Fitting a helical minibinder to an archaeal START domain

How could a small helical protein cover an oily patch while also accommodating the charges around it? That was the problem posed by this site on an archaeal coenzyme Q-binding protein COQ10 START domain-containing protein, where phenylalanines and other nonpolar side chains lay close to arginines and glutamates.

The target sequence, possibly one domain of the protein: MVTIVEIRDVDASADEVWDIVSDVDKDPEYWNGLASIRNTRREGNLIEREVVVVFMGRKGTQRIELVPKKLIQLTMIDGPLRGSREIRLVPLGAKRTKIEVSWDIQFSAIPDFAQGFVRSRLEEGTREALDRIAKAAQARRG

The starting binder, 76 residues long: DELYERLKEIFKFLTRVGKKFEKGELSKEEMEEYIEKAEEELEFLEERAEEGPEEIEFLMDIIKLLIEELEEKLSQ

Co-folded model of the target and the binder:
């Protein structure tokens, strides 16, 4: 298992950030590693979905749990990567929020000599997603 | 086995090319030439790699991502 953590401070309230990140149907707009999604089950704050990742059009399945205004837990059940991603919101003030994205990833299908490169791509992709999320949340703040 | 080793060497070669370019030890033209040679080798291997085991397919995909990264650096 490999752990990756990326943090971004955003000039928006936790509620404003939550409105962006909790709309998981729009994940491909922020996470450029996702080409498409198709929900297969939605039961309150629990979502199961099939995804097509941009990485050579590979398919995967994911389970998402929303803990309102606090965190989003995503489990990668099947696909090119296995493990989990967590998005956690920490209010820093009325108009400022820390977003903490952590991944716990199993690179079982990827050769050891290439895992550092893949890790770097995931880190960069996460930072880019956080930039897009920050811009969207800041554009919505009232 | 032999396919895996060829792909591994291509990955290592391109990684070294990228590092030399970052250090200013390689011109844009030299890097372009190296990328083209790697792409030709990948094209030659592609049909066999696509019919191979999952780890071979992933390694091929990873090499293509590395090439995209290097090409992006050339655009700057």
């Amino acid at each position: 298992m490999v752990t990756i953590v990326e943090i971004r401070d955003v000039d928006a309230s936790a509620d404003e950030v939550w409105d962006i990140v909790s709309d998981v149907d729009k994940d491909p707009e922020y996470w450029n590693g996702l080409a498409s999604i198709r929900n297969t089950r939605r039961e309150g704050n629990l979502i199961e979905r099939e995804v097509v990742v941009v990485f050579m059009g590979r398919k995967g399945t994911q389970r998402i749990e929303l803990v309102p205004k606090k965190l989003i837990q995503l489990t990668m059940i099947d696909g090119p990567l296995r493990g989990s991603r967590e998005i956690r919101l920490v209010p820093l003030g009325a108009k400022r929020t820390k977003i903490e994205v952590s991944w716990d990833i199993q690179f079982s299908a990827i050769p050891d000599f290439a895992q550092g490169f893949v890790r770097s791509r995931l880190e960069e992709g996460t930072r880019e997603a956080l930039d897009r999320i920050a811009k969207a949340a800041q554009a919505r703040r009232g | 086995d032999e396919l895996y080793e060829r792909l591994k060497e291509i990955f290592k070669f391109l990684t070294r090319v990228g590092k030399k370019f970052e250090k200013g030890e390689l011109s844009k033209e030299e890097m372009e030439e190296y990328i083209e040679k790697a792409e030709e080798e990948l094209e030659f291997l592609e049909e066999r790699a696509e019919e191979g085991p999952e780890e071979i397919e992933f390694l091929m995909d990873i090499i293509k991502l590395l090439i995209e990264e290097l090409e992006e650096k050339l655009s700057q």

All structures were generated by a model, and all effects on binding were predicted from them rather than measured.

At the start, Y4, K8 and F11 on the binder's first helix gathered around target F113. From its third helix, I62, L65 and L66 met target F117, while D61 and E69 formed salt bridges with target R58 and R121, respectively. Each mutant was made from the incumbent, the best design up to that point.

1. With D61E, I62R and K64I, predicted affinity fell sharply. No reliable bound arrangement emerged, so the new contacts were unknown. Binder I62 had rested against target A114, F117 and V118, and forcing a charged arginine into those oily surroundings was a plausible cause, though the other replacements could have contributed.

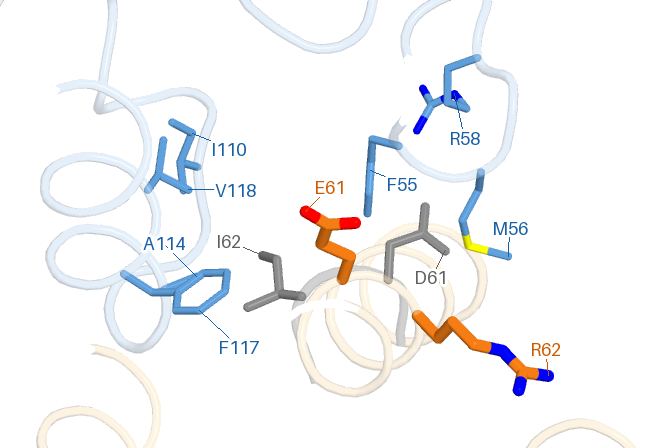
D61E and I62R near target F55, R58, F117 and V118, with old side chains gray, new ones orange and target residues blue. Only one of the repeated predictions is pictured each time, with dashes for its possible hydrogen bonds; the text goes by what most predictions agree on, which may be fewer bonds.

2. F58V, K64M and L66E left predicted affinity about level, and the incumbent stayed. Binder F58 had lain against target P80 and A109, whereas valine only grazed A109 and I110. Position 64 switched from target M56 to F55, E66 still met target F117, and binder E69 lost its salt bridge. Apparently these positions allowed some latitude.

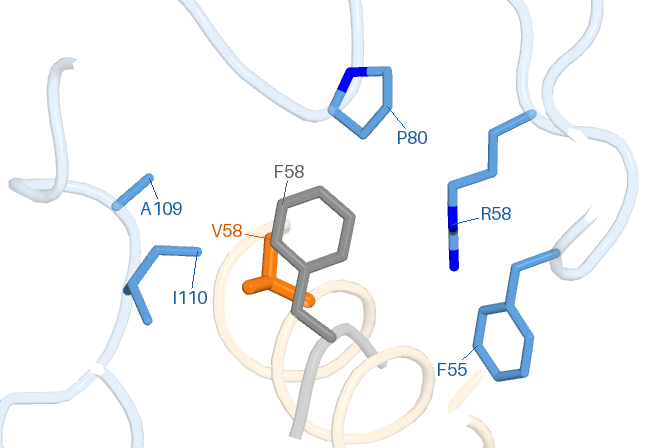
F58V beside target P80, A109 and I110.

3. The combination of K8I, F11E and F58W was predicted to diminish binding greatly. The binder could not be placed with confidence. Its F11 ring had covered target F113, A114 and F117, a poor setting for a carboxylate, although the bulk of tryptophan offered another possible explanation.

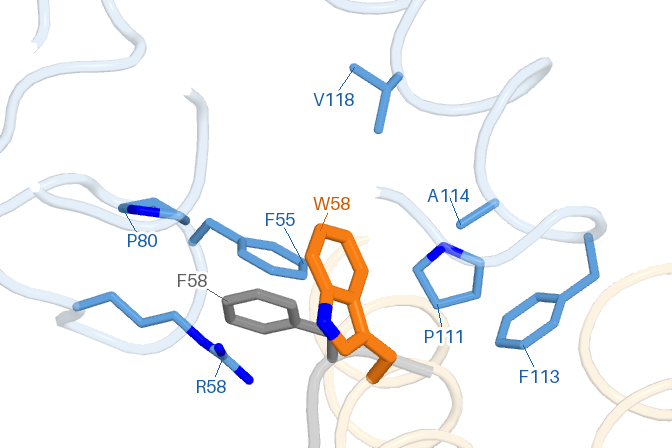
F58W among target F55, P80, P111 and F113.

4. The modelled interface deteriorated with K8M, E57K and D61T. Binder T61 traded the salt bridge to target R58 for a hydrogen bond and let go of target M56, while binder I62 lost target V118. Those losses may have outweighed new links to target R58: a backbone hydrogen bond from binder K57 and a salt bridge from E54. Methionine at position 8 preserved the contact with target F113.

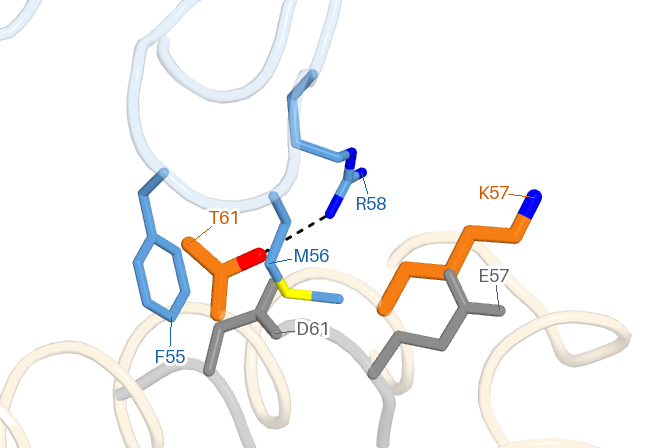
D61T and E57K with target F55, M56 and R58.

5. For Y4E, F11A and F58G, the predicted effect was strongly negative. No dependable complex was found. The binder had given up the rings at positions 4 and 11 that touched target F113, along with the ring against target P80. Lost nonpolar surface was a likely reason, and glycine may also have loosened the third helix.

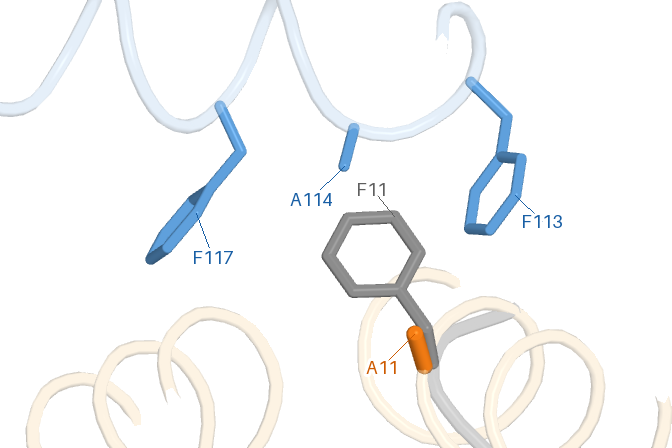
F11A laid onto the earlier design's pose, beside target F113, A114 and F117.

6. F11Y, E54L, E55R and E69D made little predicted difference and were not kept. Tyrosine held on to target F113 and A114 but lost F117, which binder D69 now touched while retaining the bridge to target R121. Binder L54 merely brushed target R58, and R55 found no steady partner. Keeping a ring at position 11 and an acid at 69 seemed to conserve much of the chemistry.

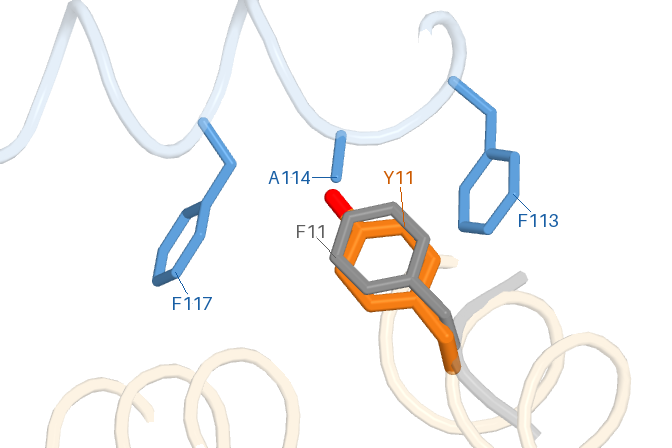
F11Y against target F113, A114 and F117.

7. Predicted affinity fell with Y4I, L59Y and L66M. Isoleucine at position 4 no longer reached target F113. Binder Y59 kept F113 and added target P111, and M66 stayed on target F117. Meanwhile binder I62 exchanged target V118 for P111, suggesting a shift in seating that the added contacts did not repay.

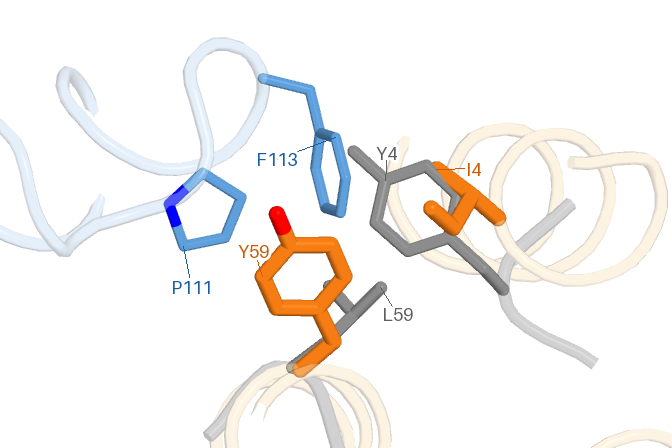
L59Y and Y4I near target P111 and F113.

8. Together, E57Q, I62T and L65Y were predicted to diminish binding. Threonine at position 62 retained target F117 but lost A114 and V118, perhaps because a smaller, polar side chain suited that patch less well. Binder Y65 kept leucine's partners, target F55 and F117, while Q57 lost a marginal touch on target R58.

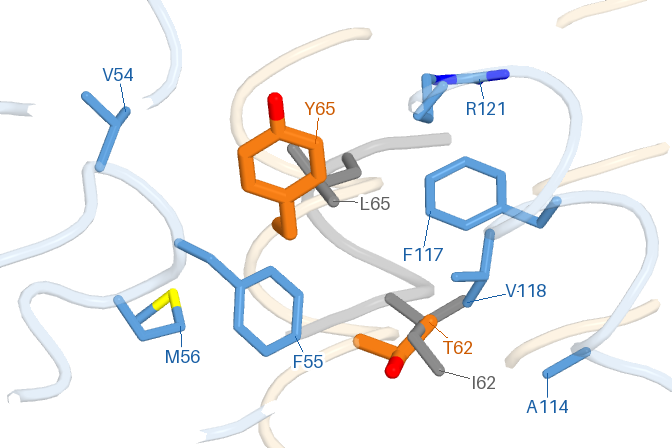
L65Y and I62T among target F55, A114, F117 and V118.

9. The mutant carrying F11Y, D61Y and L65E had a negative predicted effect. Binder E65 gained a salt bridge to target R121 but left target F55. Y61 kept F55 while losing target M56 and R58, and Y11 again lost target F117. Since F11Y had been tolerated in mutant 6, suspicion fell mainly on the other two replacements.

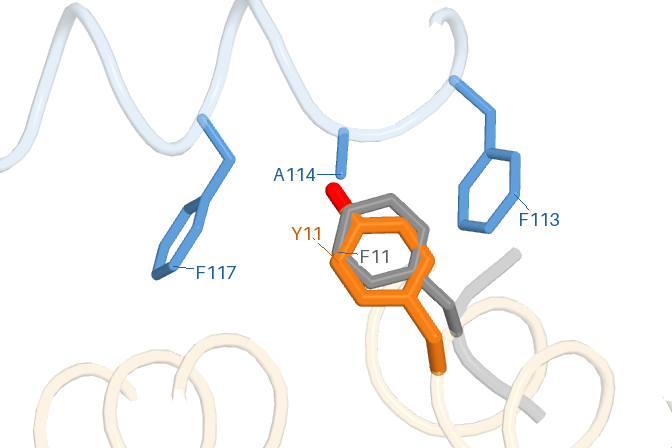
F11Y with target F113, A114 and F117.

10. With F11L, L59Y and D61A, the modelled interface deteriorated severely. The binder's placement became too uncertain to read contacts. Leucine kept position 11 oily but lacked the broad ring that had met the target's phenylalanines, and alanine could not pair with target R58. Either loss, or the larger residue at 59, might have mattered.

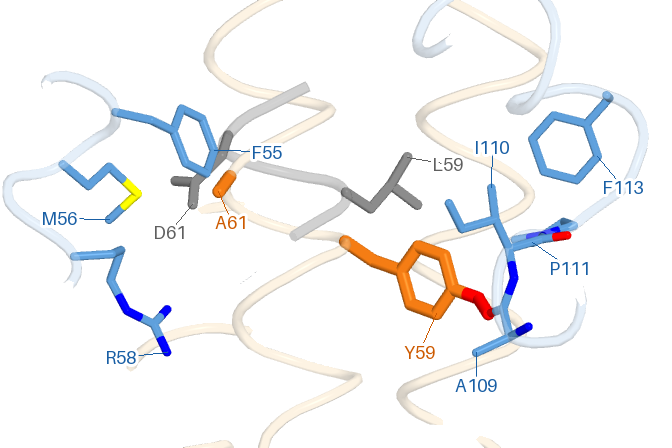
D61A and L59Y near target M56, R58, P111 and F113.

11. F11M, L65Q and E69K brought a fall in predicted affinity. Methionine preserved the contacts with target F113, A114 and F117, and glutamine kept target F55 and F117 while adding a hydrogen bond to R121. Binder K69 touched target F117 but forfeited the bridge to R121. The charge reversal, or a polar amide against aromatic rings, may have been costly.

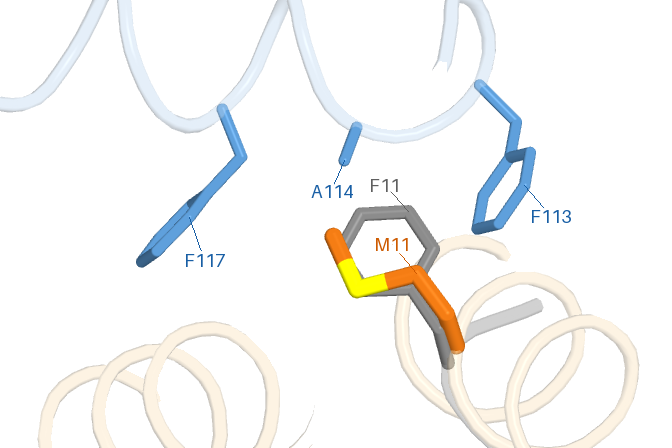
F11M beside target F113, A114 and F117.

12. A steep fall in predicted affinity followed F11P, E54D, E57L and F58L. There was no trustworthy complex to inspect. Proline removed the ring facing target F113 and F117 and, lacking a backbone amide hydrogen, probably disturbed the first helix too. Its share of the loss could not be isolated.

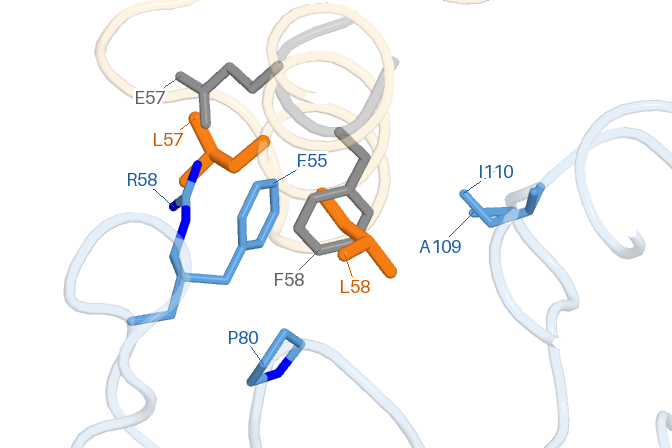
F58L and E57L near target R58, P80 and A109.

13. With I56A, F58I and D61S, predicted affinity rose, and this mutant became the incumbent. Binder S61 kept target M56 but released F55 and R58, and that arginine paired with binder E54 instead. Binder I58 only skimmed target M56, A109 and I110, and position 56 made no steady contact before or after. Smaller side chains may have let the helix settle more comfortably, but contacts alone did not explain the gain.

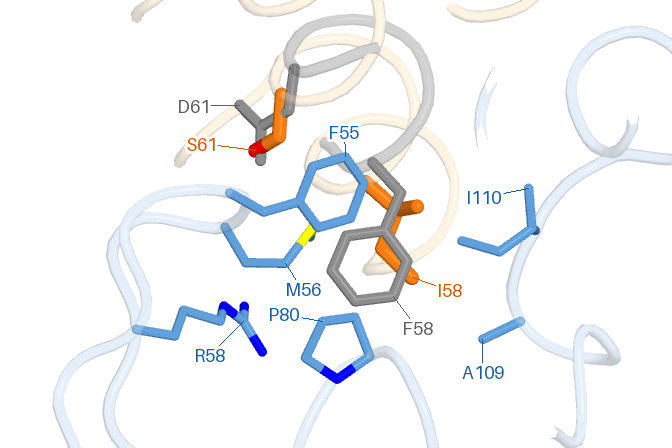
F58I and D61S among target F55, M56, R58, P80 and A109.

14. E40K, P53D and E69T were predicted to boost binding and were carried forward. Binder E69 had bridged to target R121 but also sat near the like charge of target E124. Threonine removed that repulsion, hydrogen-bonded to R121, and nestled against both R121 and target F117. This was an attractive explanation, although binder positions 40 and 53, without steady target contacts, might have acted indirectly.

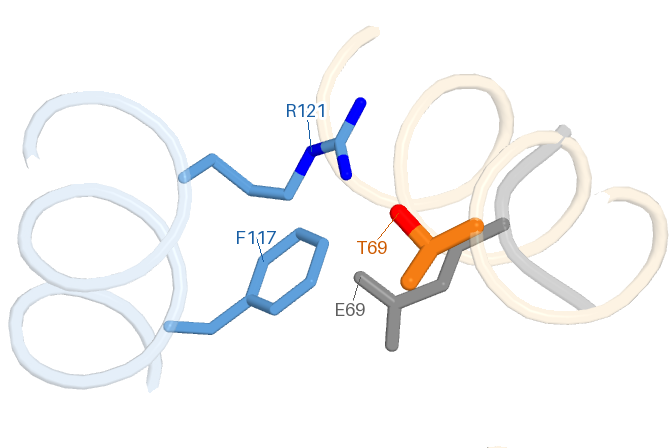
E69T beside target F117 and R121.

15. The predicted effect of Y4I, K8Y and I58L was strongly negative. Binder positions 4 and 8 both lost target F113, position 58 lost target M56, and none of the new side chains found a lasting partner. Binder I62 also parted from target I110. Hydrophobic character evidently did not suffice without a shape that reached the surface.

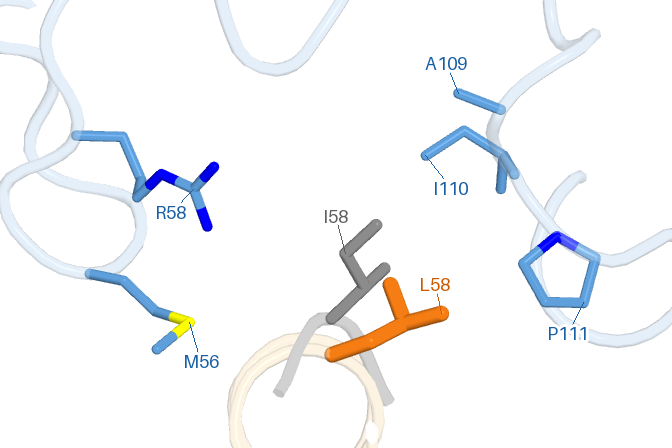
I58L near target M56, A109 and I110.

16. The modelled interface improved with Y34K, E55K, I62V and E72R, giving a new incumbent. Binder E72 had paired with target R121; arginine paired with target E128 instead, despite lying near R121's positive charge. Valine at 62 gave up target A114 but kept F55, I110, F117 and V118. Neither lysine touched the target steadily. The new bridge or the binder's reduced negative charge may have helped.

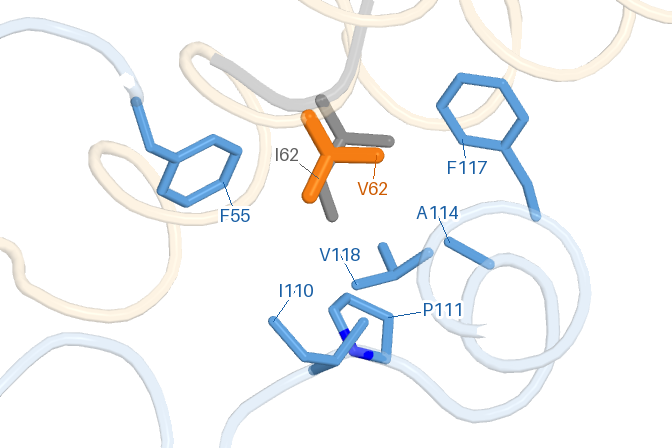
I62V among target F55, I110, A114, F117 and V118.

17. With S61I, K64F and L66W, predicted affinity fell. Position 61 moved from target F55 and M56 to R58 and P80, while binder F64 took over F55 and M56, and W66 remained on target F117. Although further contacts with target M56 appeared, the added bulk may have pushed the helix into a less favorable position.

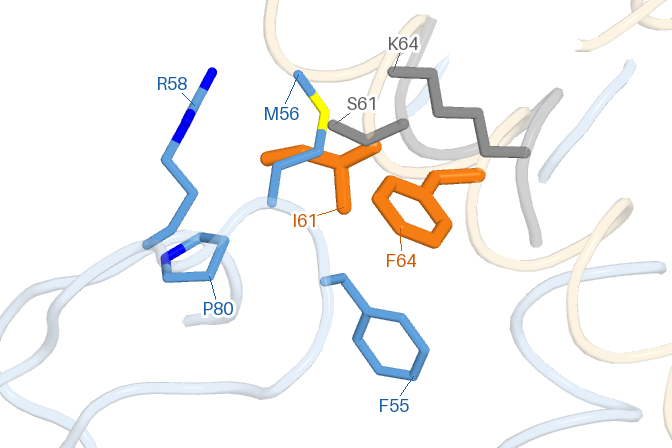
S61I and K64F with target F55, M56, R58 and P80.

The best design overall was mutant 16, whose predicted binding was far better than that of the starting binder and whose interface was modelled with confidence. It had accumulated Y34K, E40K, P53D, E55K, I56A, F58I, D61S, I62V, E69T and E72R.

Its sequence: DELYERLKEIFKFLTRVGKKFEKGELSKEEMEEKIEKAEKELEFLEERAEEGDEKAEILMSVIKLLIETLERKLSQ

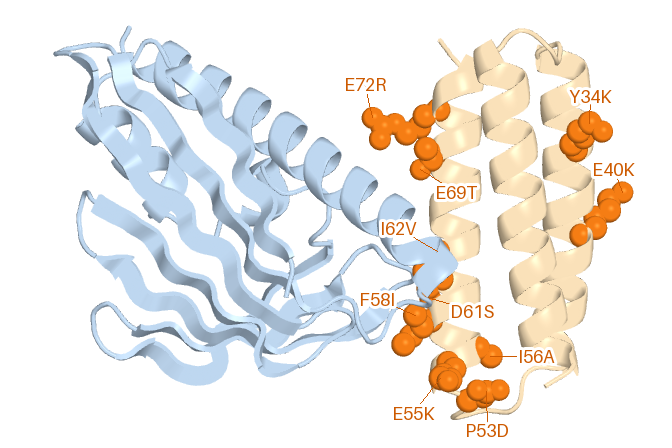
The whole final complex, with the target pale blue, the binder pale orange and side chains that differ from the start as orange spheres.

What, then, did this target want? The predictions favored nonpolar cover for its phenylalanines: binder F11 across target F113 and F117, supported by K8 and L59 on F113, with valine or isoleucine at 62 and leucine at 65 toward target F55, F117 and V118. Only mutants with an aromatic ring at 11 held their ground, whereas position 58 needed no ring and position 66 tolerated glutamate in one combination.

Around that core, the predictions favored serine at 61 against target F55 and M56, and polar partners for the charges: glutamate at 54 for target R58, threonine at 69 for R121, and arginine at 72 for E128. They disfavored polar or charged residues at 62 and 65, added bulk around 61, and withdrawal of the first helix from target F113. Because every replacement arrived with others, these remained preferences inferred from combinations.